Biochemist: The target is a bacterial nitroreductase domain-containing protein, and the binder is a nanobody.

Target sequence: MLEDAQRSPSNSNSQPWRVHIVSGAKREELSGALLRAAGEGRASLDFTFDPKYDGNADLMRNVKEQGYRYYETMGVDRDDYEARGRLVLRNYEFFGAPHVAFLFAPLIGDGVRVAADIGMYAQTFLLSLAAHGFGGVPQTALGLYADTVRESLGIPAERKLLFGISFGRPDEAAAANSFRTSRMPLEESVVLHS

Starting nanobody: EVQLVESGGGLVQPGGSLRLSCAASGRTESIYTIGWFRQAPGKGRELVASINTFIDKPYYPDSVEGRFTISRDNAKRMVYLQMNSLRAEDTAVYYCAATALSDGPGLYAYWGQGTQVTVSS

The predicted pose of the binder on its target:
């Protein structure tokens, strides 16, 4: 799986991804540290994130639809903020998955080209997981505590955390595999020119 | 949909005390953590206290531990920062900020306007 992901294309074959895989006792230690940081509000982001997508109506429509479907799938009332909070904290329990990949890269320029390369790596990894009977969940939420992850893993500050992927066999990642998102019709996102 | 308004800043002598208040309004039931940040001229914002509204548990960095106390009054929708044994390096604009579950628990998406604290002499 990592060998397949290592063959991902990158701009000028720069291969900017630096991946840390966490399992076993280290996974448990990191989960505890992340839960502690989340509960204490000790955010440390390497990259900006706007959950309102700058007010873009098309993007926000899709975001809200996913959020509604997620709570419905998990059987959580949208007005039950305590239950919603417990669902959010499951990110830091890696949704019960035994393994987590943390995707780091250097910040070069505005970061856009490097981040795109990491995205191609991540997708190749996810496809390889599926081909070998595994499942994975990409998690932006893990990127909200980059300092906590670096401290736990001994990673220097120059490596910036984009996100993580919790993964394992289907039963071990059952919560991550029970939710399916919808997709826009192809014609809403694809235009052919001839 | 959360609004935060700070008050209680001012001028105080070294070793003195000051209490900051943060009034929260709007969808306050969605707040996961409320924190106090400070920003000195030419520096970034620094978290100096936070409280988890679900478990009512405070956090303090080493720089202020033992000197600052965060507390809340849910009935009044207020969060307070008691600052004791103030030092010149505590001079900054202090901001109240909150995370909400819809934005992710580590994303401080709501900020007050800030209140100036000056520790003079």
């Amino acid at each position: 799986m990592l060998e397949d992901a290592q063959r991902s294309p990158s701009n000028s074959n720069s291969q900017p991804w630096r991946v840390h895989i966490v399992s076993g006792a280290k996974r448990e230690e990191l989960s505890g540290a992340l839960l502690r940081a989340a509960g204490e509000g000790r955010a440390s982001l390497d990259f900006t994130f706007d959950p309102k997508y700058d007010g873009n109506a098309d993007l926000m429509r899709n975001v809200k639809e996913q959020g509604y479907r997620y709570y419905e799938t998990m059987g959580v009332d949208r007005d039950d903020y305590e239950a919603r909070g417990r669902l959010v904290l499951r990110n830091y329990e890696f949704f019960g998955a035994p393994h987590v990949a943390f995707l780091f890269a250097p910040l070069i320029g505005d970061g856009v080209r490097v981040a795109a390369d990491i995205g191609m790596y991540a997708q190749t990894f996810l496809l390889s997981l599926a081909a070998h009977g595994f499942g994975g969940v990409p998690q932006t939420a893990l990127g909200l505590y980059a300092d906590t992850v670096r401290e736990s893993l001994g990673i220097p500050a120059e490596r910036k955390l984009l996100f993580g992927i919790s993964f394992g066999r289907p039963d071990e990642a059952a919560a991550a595999n029970s939710f399916r998102t919808s997709r826009m019709p192809l014609e809403e996102s694809v235009v052919l020119h001839s | 949909e959360v609004q935060l308004v700070e008050s209680g800043g001012g001028l105080v002598q070294p070793g003195g005390s000051l209490r900051l208040s943060c009034a929260a309004s709007g969808r306050t039931e969605s707040i996961y953590t409320i924190g106090w940040f400070r920003q000195a001229p030419g520096k970034g914002r620094e978290l100096v206290a936070s409280i988890n509204t679900f478990i009512d548990k405070p956090y303090y960095p080493d720089s202020v531990e033992g000197r600052f106390t965060i507390s809340r009054d849910n009935a009044k929708r207020m969060v307070y920062l008691q600052m004791n044994s103030l030092r010149a390096e505590d001079t900054a604009v202090y901001y109240c900020a909150a995370t909400a579950l819809s934005d992710g628990p580590g994303l401080y998406a709501y900020w007050g306007q800030g209140t100036q604290v000056t520790v003079s002499s």

What is the site like?

Structural biologist: It is mostly helical, including target Y81 to Y92, with loop residues such as G41, P51 and Y145 alongside. All three nanobody CDR loops reach it. The structures and binding effects here are computed, not measured. Numbering is sequential along each chain, without an antibody scheme.

Biochemist: The starting nanobody is our working design. Is predicted binding better after R27L, Y32F and S50N?

Structural biologist: No, it's far worse. In the working design, binder S50 hydrogen-bonds to the backbone of target E40, Y32 rests on target L89, and R27 grazes target Y81. Asparagine may fit poorly where the smaller serine bonds, but the mutant has no reliable pose to check.

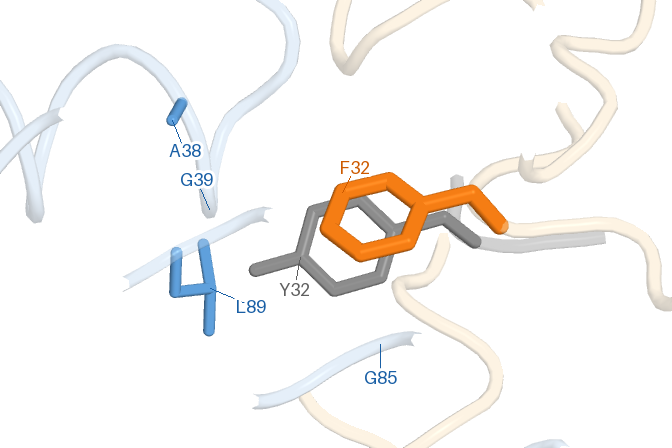
Y32F near target A38, G39, G85 and L89, with the old side chain gray, the new one orange and target residues blue. Dashes in these pictures mark polar contacts in a single prediction; some don't hold up in repeat predictions, and the text doesn't count them.

Biochemist: Following L101M and G106D, how does the mutant compare with the working design?

Structural biologist: It is predicted to bind far worse. Binder L101 originally lies against target Y81 and G85, and the G106 backbone hydrogen-bonds to target Y145. The mutant's placement is uncertain, so contacts don't explain the loss, and neither substitution can be blamed alone.

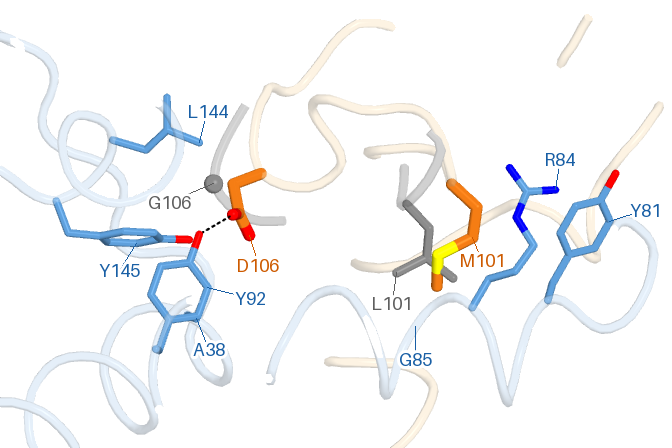
G106D and L101M with target Y81, G85, Y92 and Y145.

Biochemist: With S50R and N52T, would the binder hold on more firmly?

Structural biologist: No, far less firmly, by prediction. Binder S50 and N52 hydrogen-bond to the target backbone at E40 and G39, respectively. Such bonds need precise spacing, which a long arginine or branched threonine might spoil, though no dependable pose confirms this.

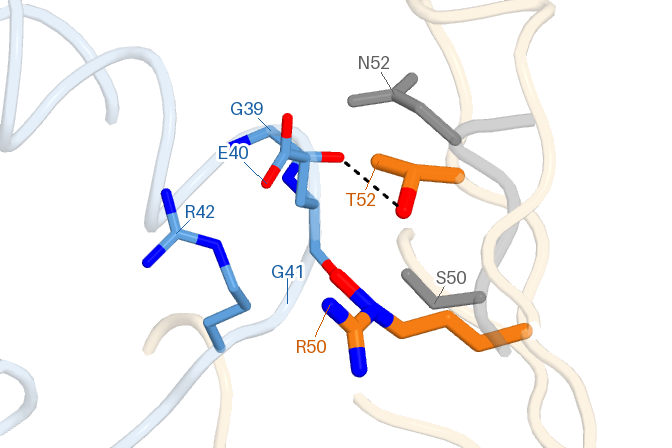
S50R and N52T beside target G39, E40, G41 and R42.

Biochemist: Is binding better after E29V and N52S?

Structural biologist: No, modelled binding is much worse. Binder E29 normally leans on target Y81, and serine may be too short to replace N52 against target G39. That is only an inference, since the mutant cannot be placed confidently.

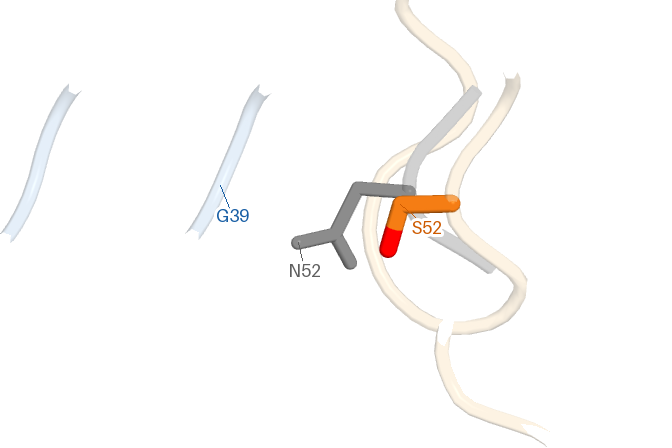
N52S beside target G39.

Biochemist: How does the mutant with S30R, S50K and L101R compare?

Structural biologist: Its predicted binding is far weaker. Binder S30 and L101 both meet target Y81 in the working design, while S50 bonds to target E40. Three long, positive side chains may be hard to accommodate there, but their contacts are unresolved.

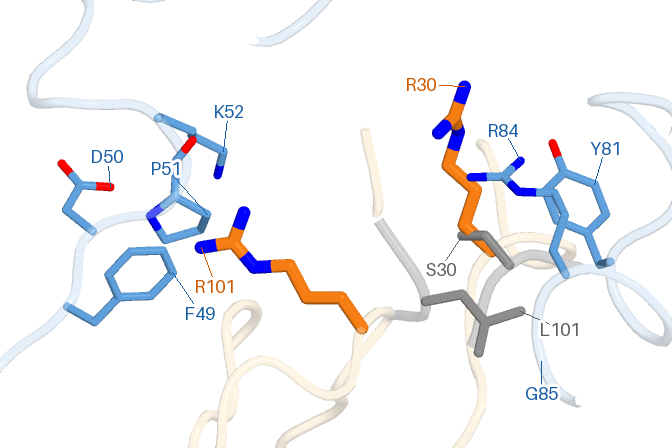
L101R and S30R overlaid on the working design's pose, with target P51, K52, Y81 and R84.

Biochemist: Would S102N and L107G give a firmer hold?

Structural biologist: No, a much looser one is expected, with no trustworthy pose. Binder S102 only brushes target R84, whereas L107 nestles against target F49 and P51. Glycine removes that hydrophobic side chain and adds flexibility, either of which could contribute.

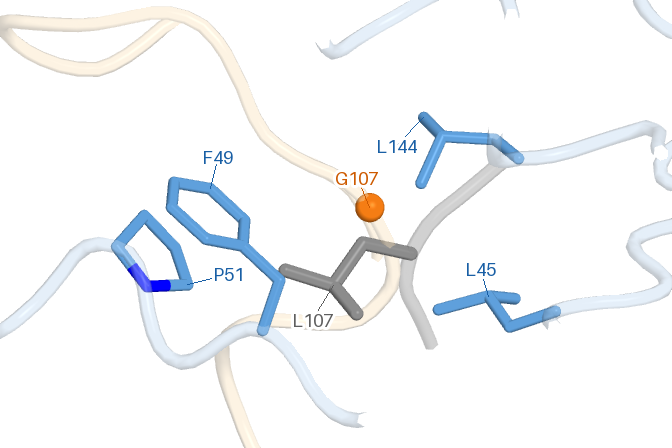
L107G with target L45, F49, P51 and L144.

Biochemist: Is binding better after L107R and Y108D, or not?

Structural biologist: Not better; it's predicted to be worse. The pose shifts, and binder residue 107 leaves target F49 and P51 for V88 and a hydrogen bond to the A38 backbone. Binder D108 touches target P51 but lacks tyrosine's bond to the target G41 backbone. The new contacts apparently don't repay those lost.

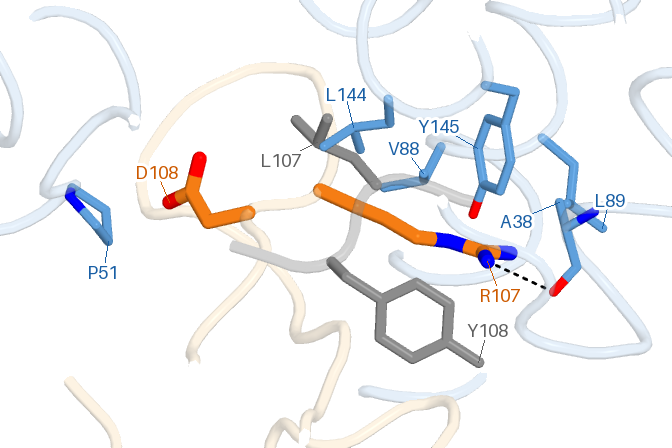
L107R and Y108D with target A38, P51 and V88, the old binder overlaid on the new pose.

Biochemist: Following E29R, P105G and G106D, where does the binder stand?

Structural biologist: Far below the working design in predicted binding. The substitutions replace binder E29 against target Y81, P105 against target V88 and Y92, and G106 at target Y145. Trading proline for glycine may cost nonpolar contact, although the new arrangement is too uncertain to say.

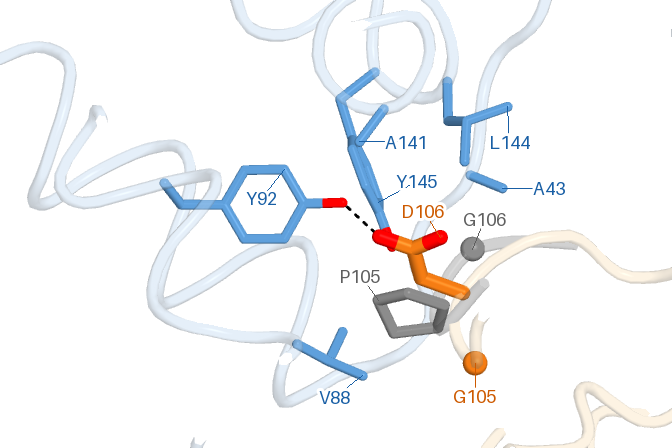
G106D and P105G with target V88, Y92, L144 and Y145.

Biochemist: With Y59P, G106Y and L107M, would it grip more firmly?

Structural biologist: No, far less firmly in the model, and without a convincing pose. Binder Y59 covers target E40 and R42; proline removes that ring and could distort the backbone. Binder G106 and L107, which meet target Y145, F49 and P51, change too, so the cause stays open.

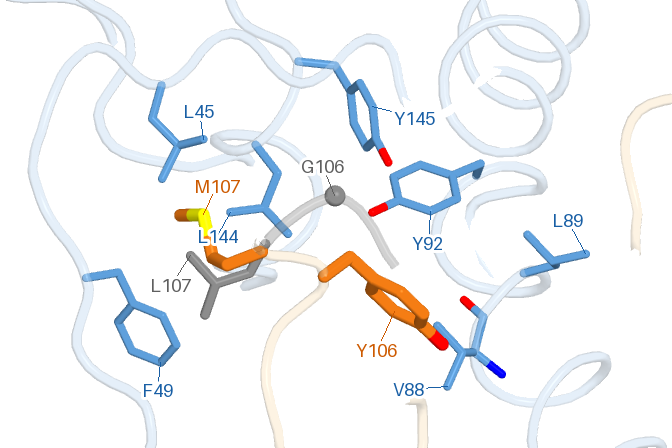
L107M and G106Y overlaid on the working design's pose, with target F49, Y92 and Y145.

Biochemist: Does binding improve after E29V, Y59S and L101V?

Structural biologist: No, the prediction is far worse. Binder E29 and L101 originally touch target Y81, and Y59 lies along target E40 and R42. All three replacements are shorter and might not reach those partners, but the mutant's position is unclear.

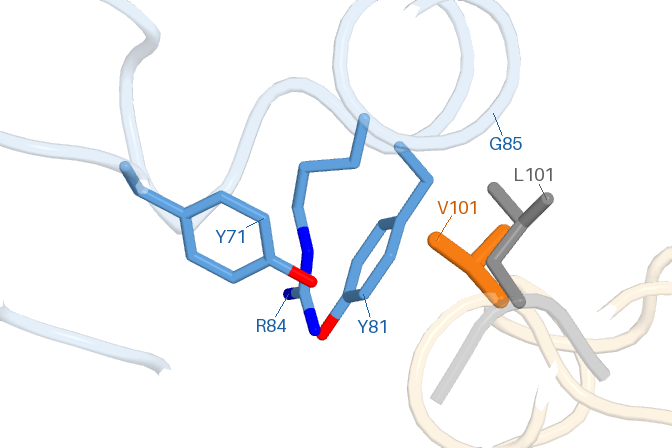
L101V with target Y71, Y81, R84 and G85.

Biochemist: How does the S102G and G106D mutant compare?

Structural biologist: Its computed binding is much weaker. Beforehand, binder S102 skims target R84 and the G106 backbone bonds to target Y145. No credible pose emerges afterward, so the contacts leave this unexplained.

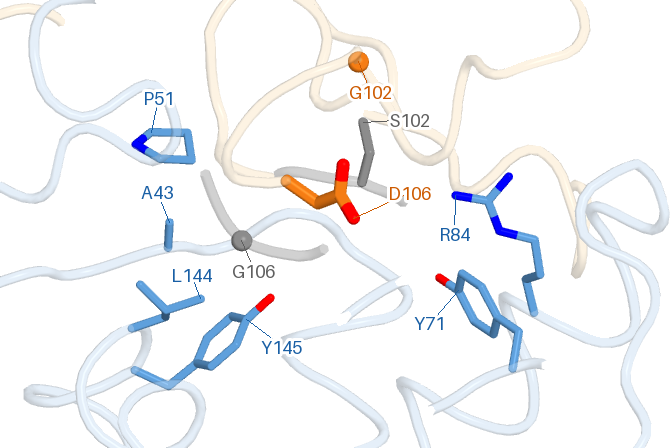
G106D and S102G overlaid on the working design's pose, with target Y71, R84 and Y145.

Biochemist: Would S30D, S50G and D103E make it hold more firmly?

Structural biologist: No, less firmly, the model suggests. Binder residue 103 trades contact with target P51 for a salt bridge to K52. However, binder D30 scarcely reaches target Y81, G50 lacks the hydroxyl that bonds to target E40, and N52 loses its bond to target G39. The salt bridge seems insufficient compensation, and the starting nanobody remains the working design.

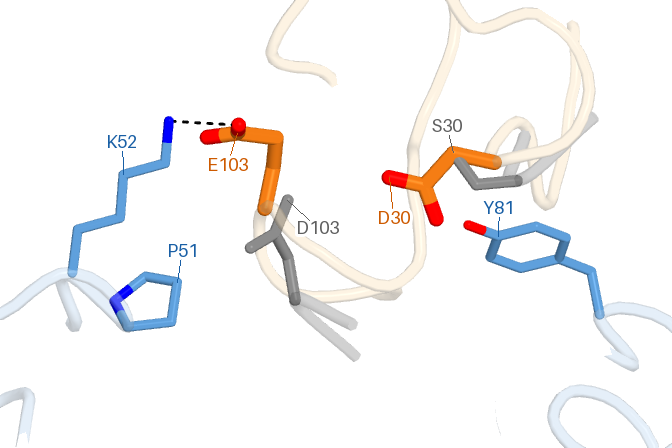
D103E and S30D with target P51, K52 and Y81.

Biochemist: Is binding better after P105Y and G106D?

Structural biologist: Yes, it's predicted to be far better, and this becomes the working design. Where binder P105 meets target V88 and Y92, tyrosine spreads across target F49, P51, T140, A141 and L144, a largely nonpolar surface suited to a ring. Binder D106 hydrogen-bonds to target Y92 and Y145, whereas glycine bonds only to the latter; tyrosine hydroxyls are natural partners for a carboxylate. G106D also appears in three poor mutants, so its value probably depends on the accompanying substitutions.

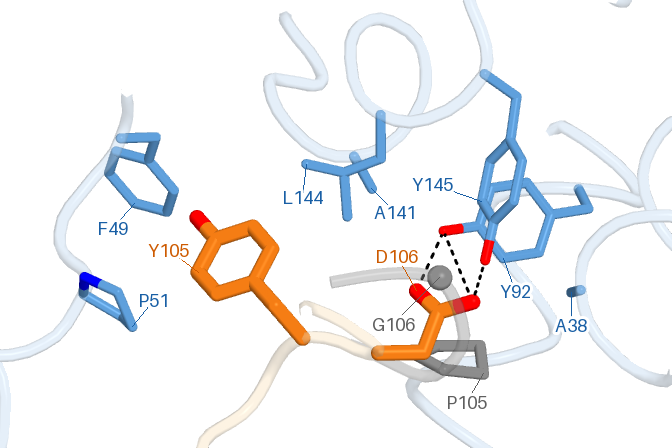
P105Y and G106D with target F49, P51, Y92, L144 and Y145, the old binder overlaid on the new pose.

Biochemist: Following T33H and D106N, how does it compare with that new working design?

Structural biologist: It is predicted to bind comparably, so neither substitution is kept. Binder T33 simply touches target G41, while histidine hydrogen-bonds to the target backbone at A38, G39 and G41. Binder N106, though, loses aspartate's bonds to target Y92 and Y145. The gain and loss may cancel.

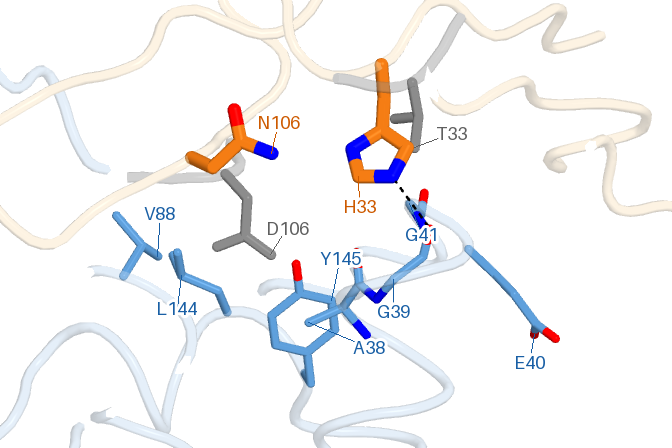
T33H and D106N with target A38, G39, G41 and Y145.

Biochemist: With L101M and Y108V, would the binder hold on more firmly?

Structural biologist: Yes, more firmly by prediction, and both carry forward. Binder L101 sits against target G85 and V88, while the flexible methionine reaches along target Y81, R84 and G85. Binder residue 108 gives up its bond to target G41 and settles on P51, a nonpolar match for valine. The pose also shifts, bringing binder E1 to target K52 and taking binder Y105 off target F49 and P51, so the benefit may come from the overall rearrangement.

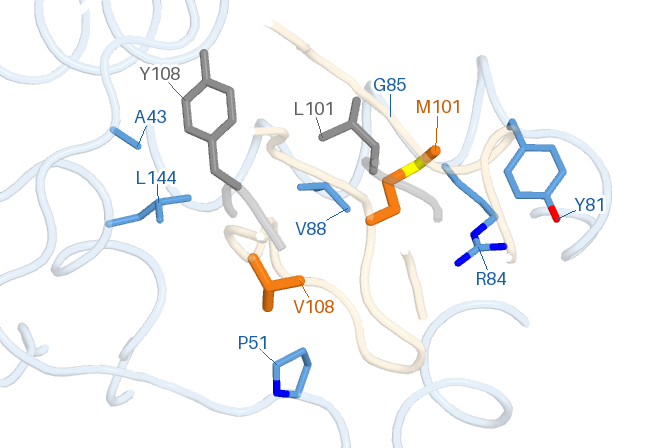
L101M and Y108V with target P51, Y81, R84 and G85.

Biochemist: Is binding better after Y32Q and D106E?

Structural biologist: No, it's modelled as worse, and both are dropped. Binder D106 makes only glancing contacts in the shifted pose, and glutamate gains a hydrogen bond to target T140. Binder Q32 bonds to the target G85 backbone but loses tyrosine's contacts with target A38, G39 and L89. That lost packing may outweigh the new bonds.

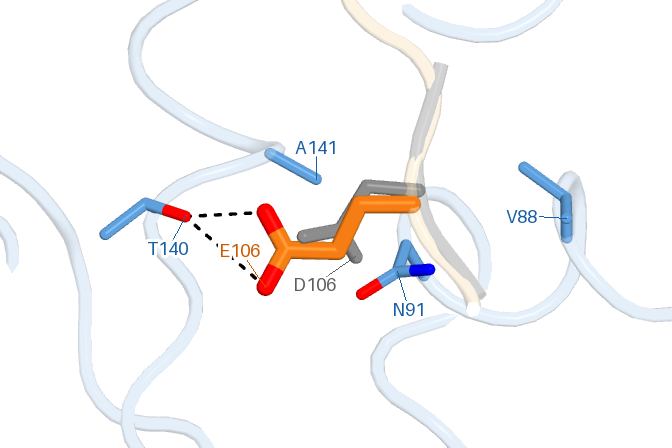
D106E with target V88, N91, T140 and A141.

Biochemist: Following R27H, A100V and D103Y, how does the mutant compare?

Structural biologist: It is predicted to bind better and becomes the working design. Binder R27 sits near the likewise positive target R84; histidine probably eases that repulsion, and it rests on target Y81. Binder Y103 gives up aspartate's salt bridge to target R78, but its broad ring covers target V63 and Y68 as well as K64. Binder residue 100 has no consistent target contact before or after. No substitution can be credited separately.

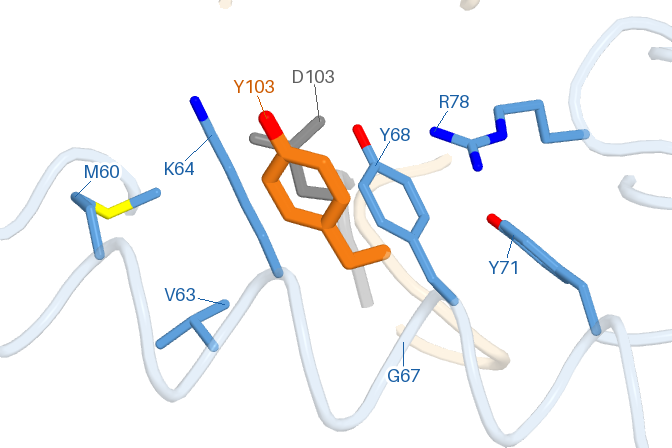
D103Y with target V63, K64, Y68 and R78.

Biochemist: Which design is best overall?

Structural biologist: That one, with predicted binding far better than the start and a confidently modelled interface. It carries R27H, A100V, L101M, D103Y, P105Y, G106D and Y108V.

Final sequence: EVQLVESGGGLVQPGGSLRLSCAASGHTESIYTIGWFRQAPGKGRELVASINTFIDKPYYPDSVEGRFTISRDNAKRMVYLQMNSLRAEDTAVYYCAATVMSYGYDLVAYWGQGTQVTVSS

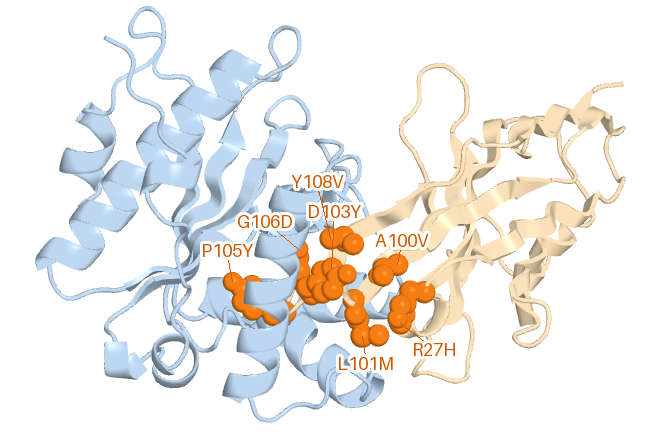
The final complex, with the target pale blue, the binder pale orange and side chains that differ from the start as orange spheres.

Biochemist: So what does this target want from a binder?

Structural biologist: The predictions favor aromatic and hydrophobic side chains in CDR3: binder M101 on target Y81, R84 and V88; Y103 on target V63, K64 and Y68; Y105 on target Y70 and F95; L107 on target V88, Y92 and L144; and V108 on target P51. Binder D106 stays too, though its bonds vary with the pose.

Elsewhere they favor small polar residues at binder 50 and 52, bonding to the target backbone at E40 and G39. Rings suit binder 32, against target L89, and 59, against target E40 and R42, while binder H27, E29, S30 and F54 gather around target Y81.

Because the substitutions come in groups, the cautions are tentative. The predictions argue against replacing binder S50 or N52, removing the rings at 32 and 59, putting glycine or arginine at 107, or giving up broad packing for an isolated hydrogen bond or salt bridge.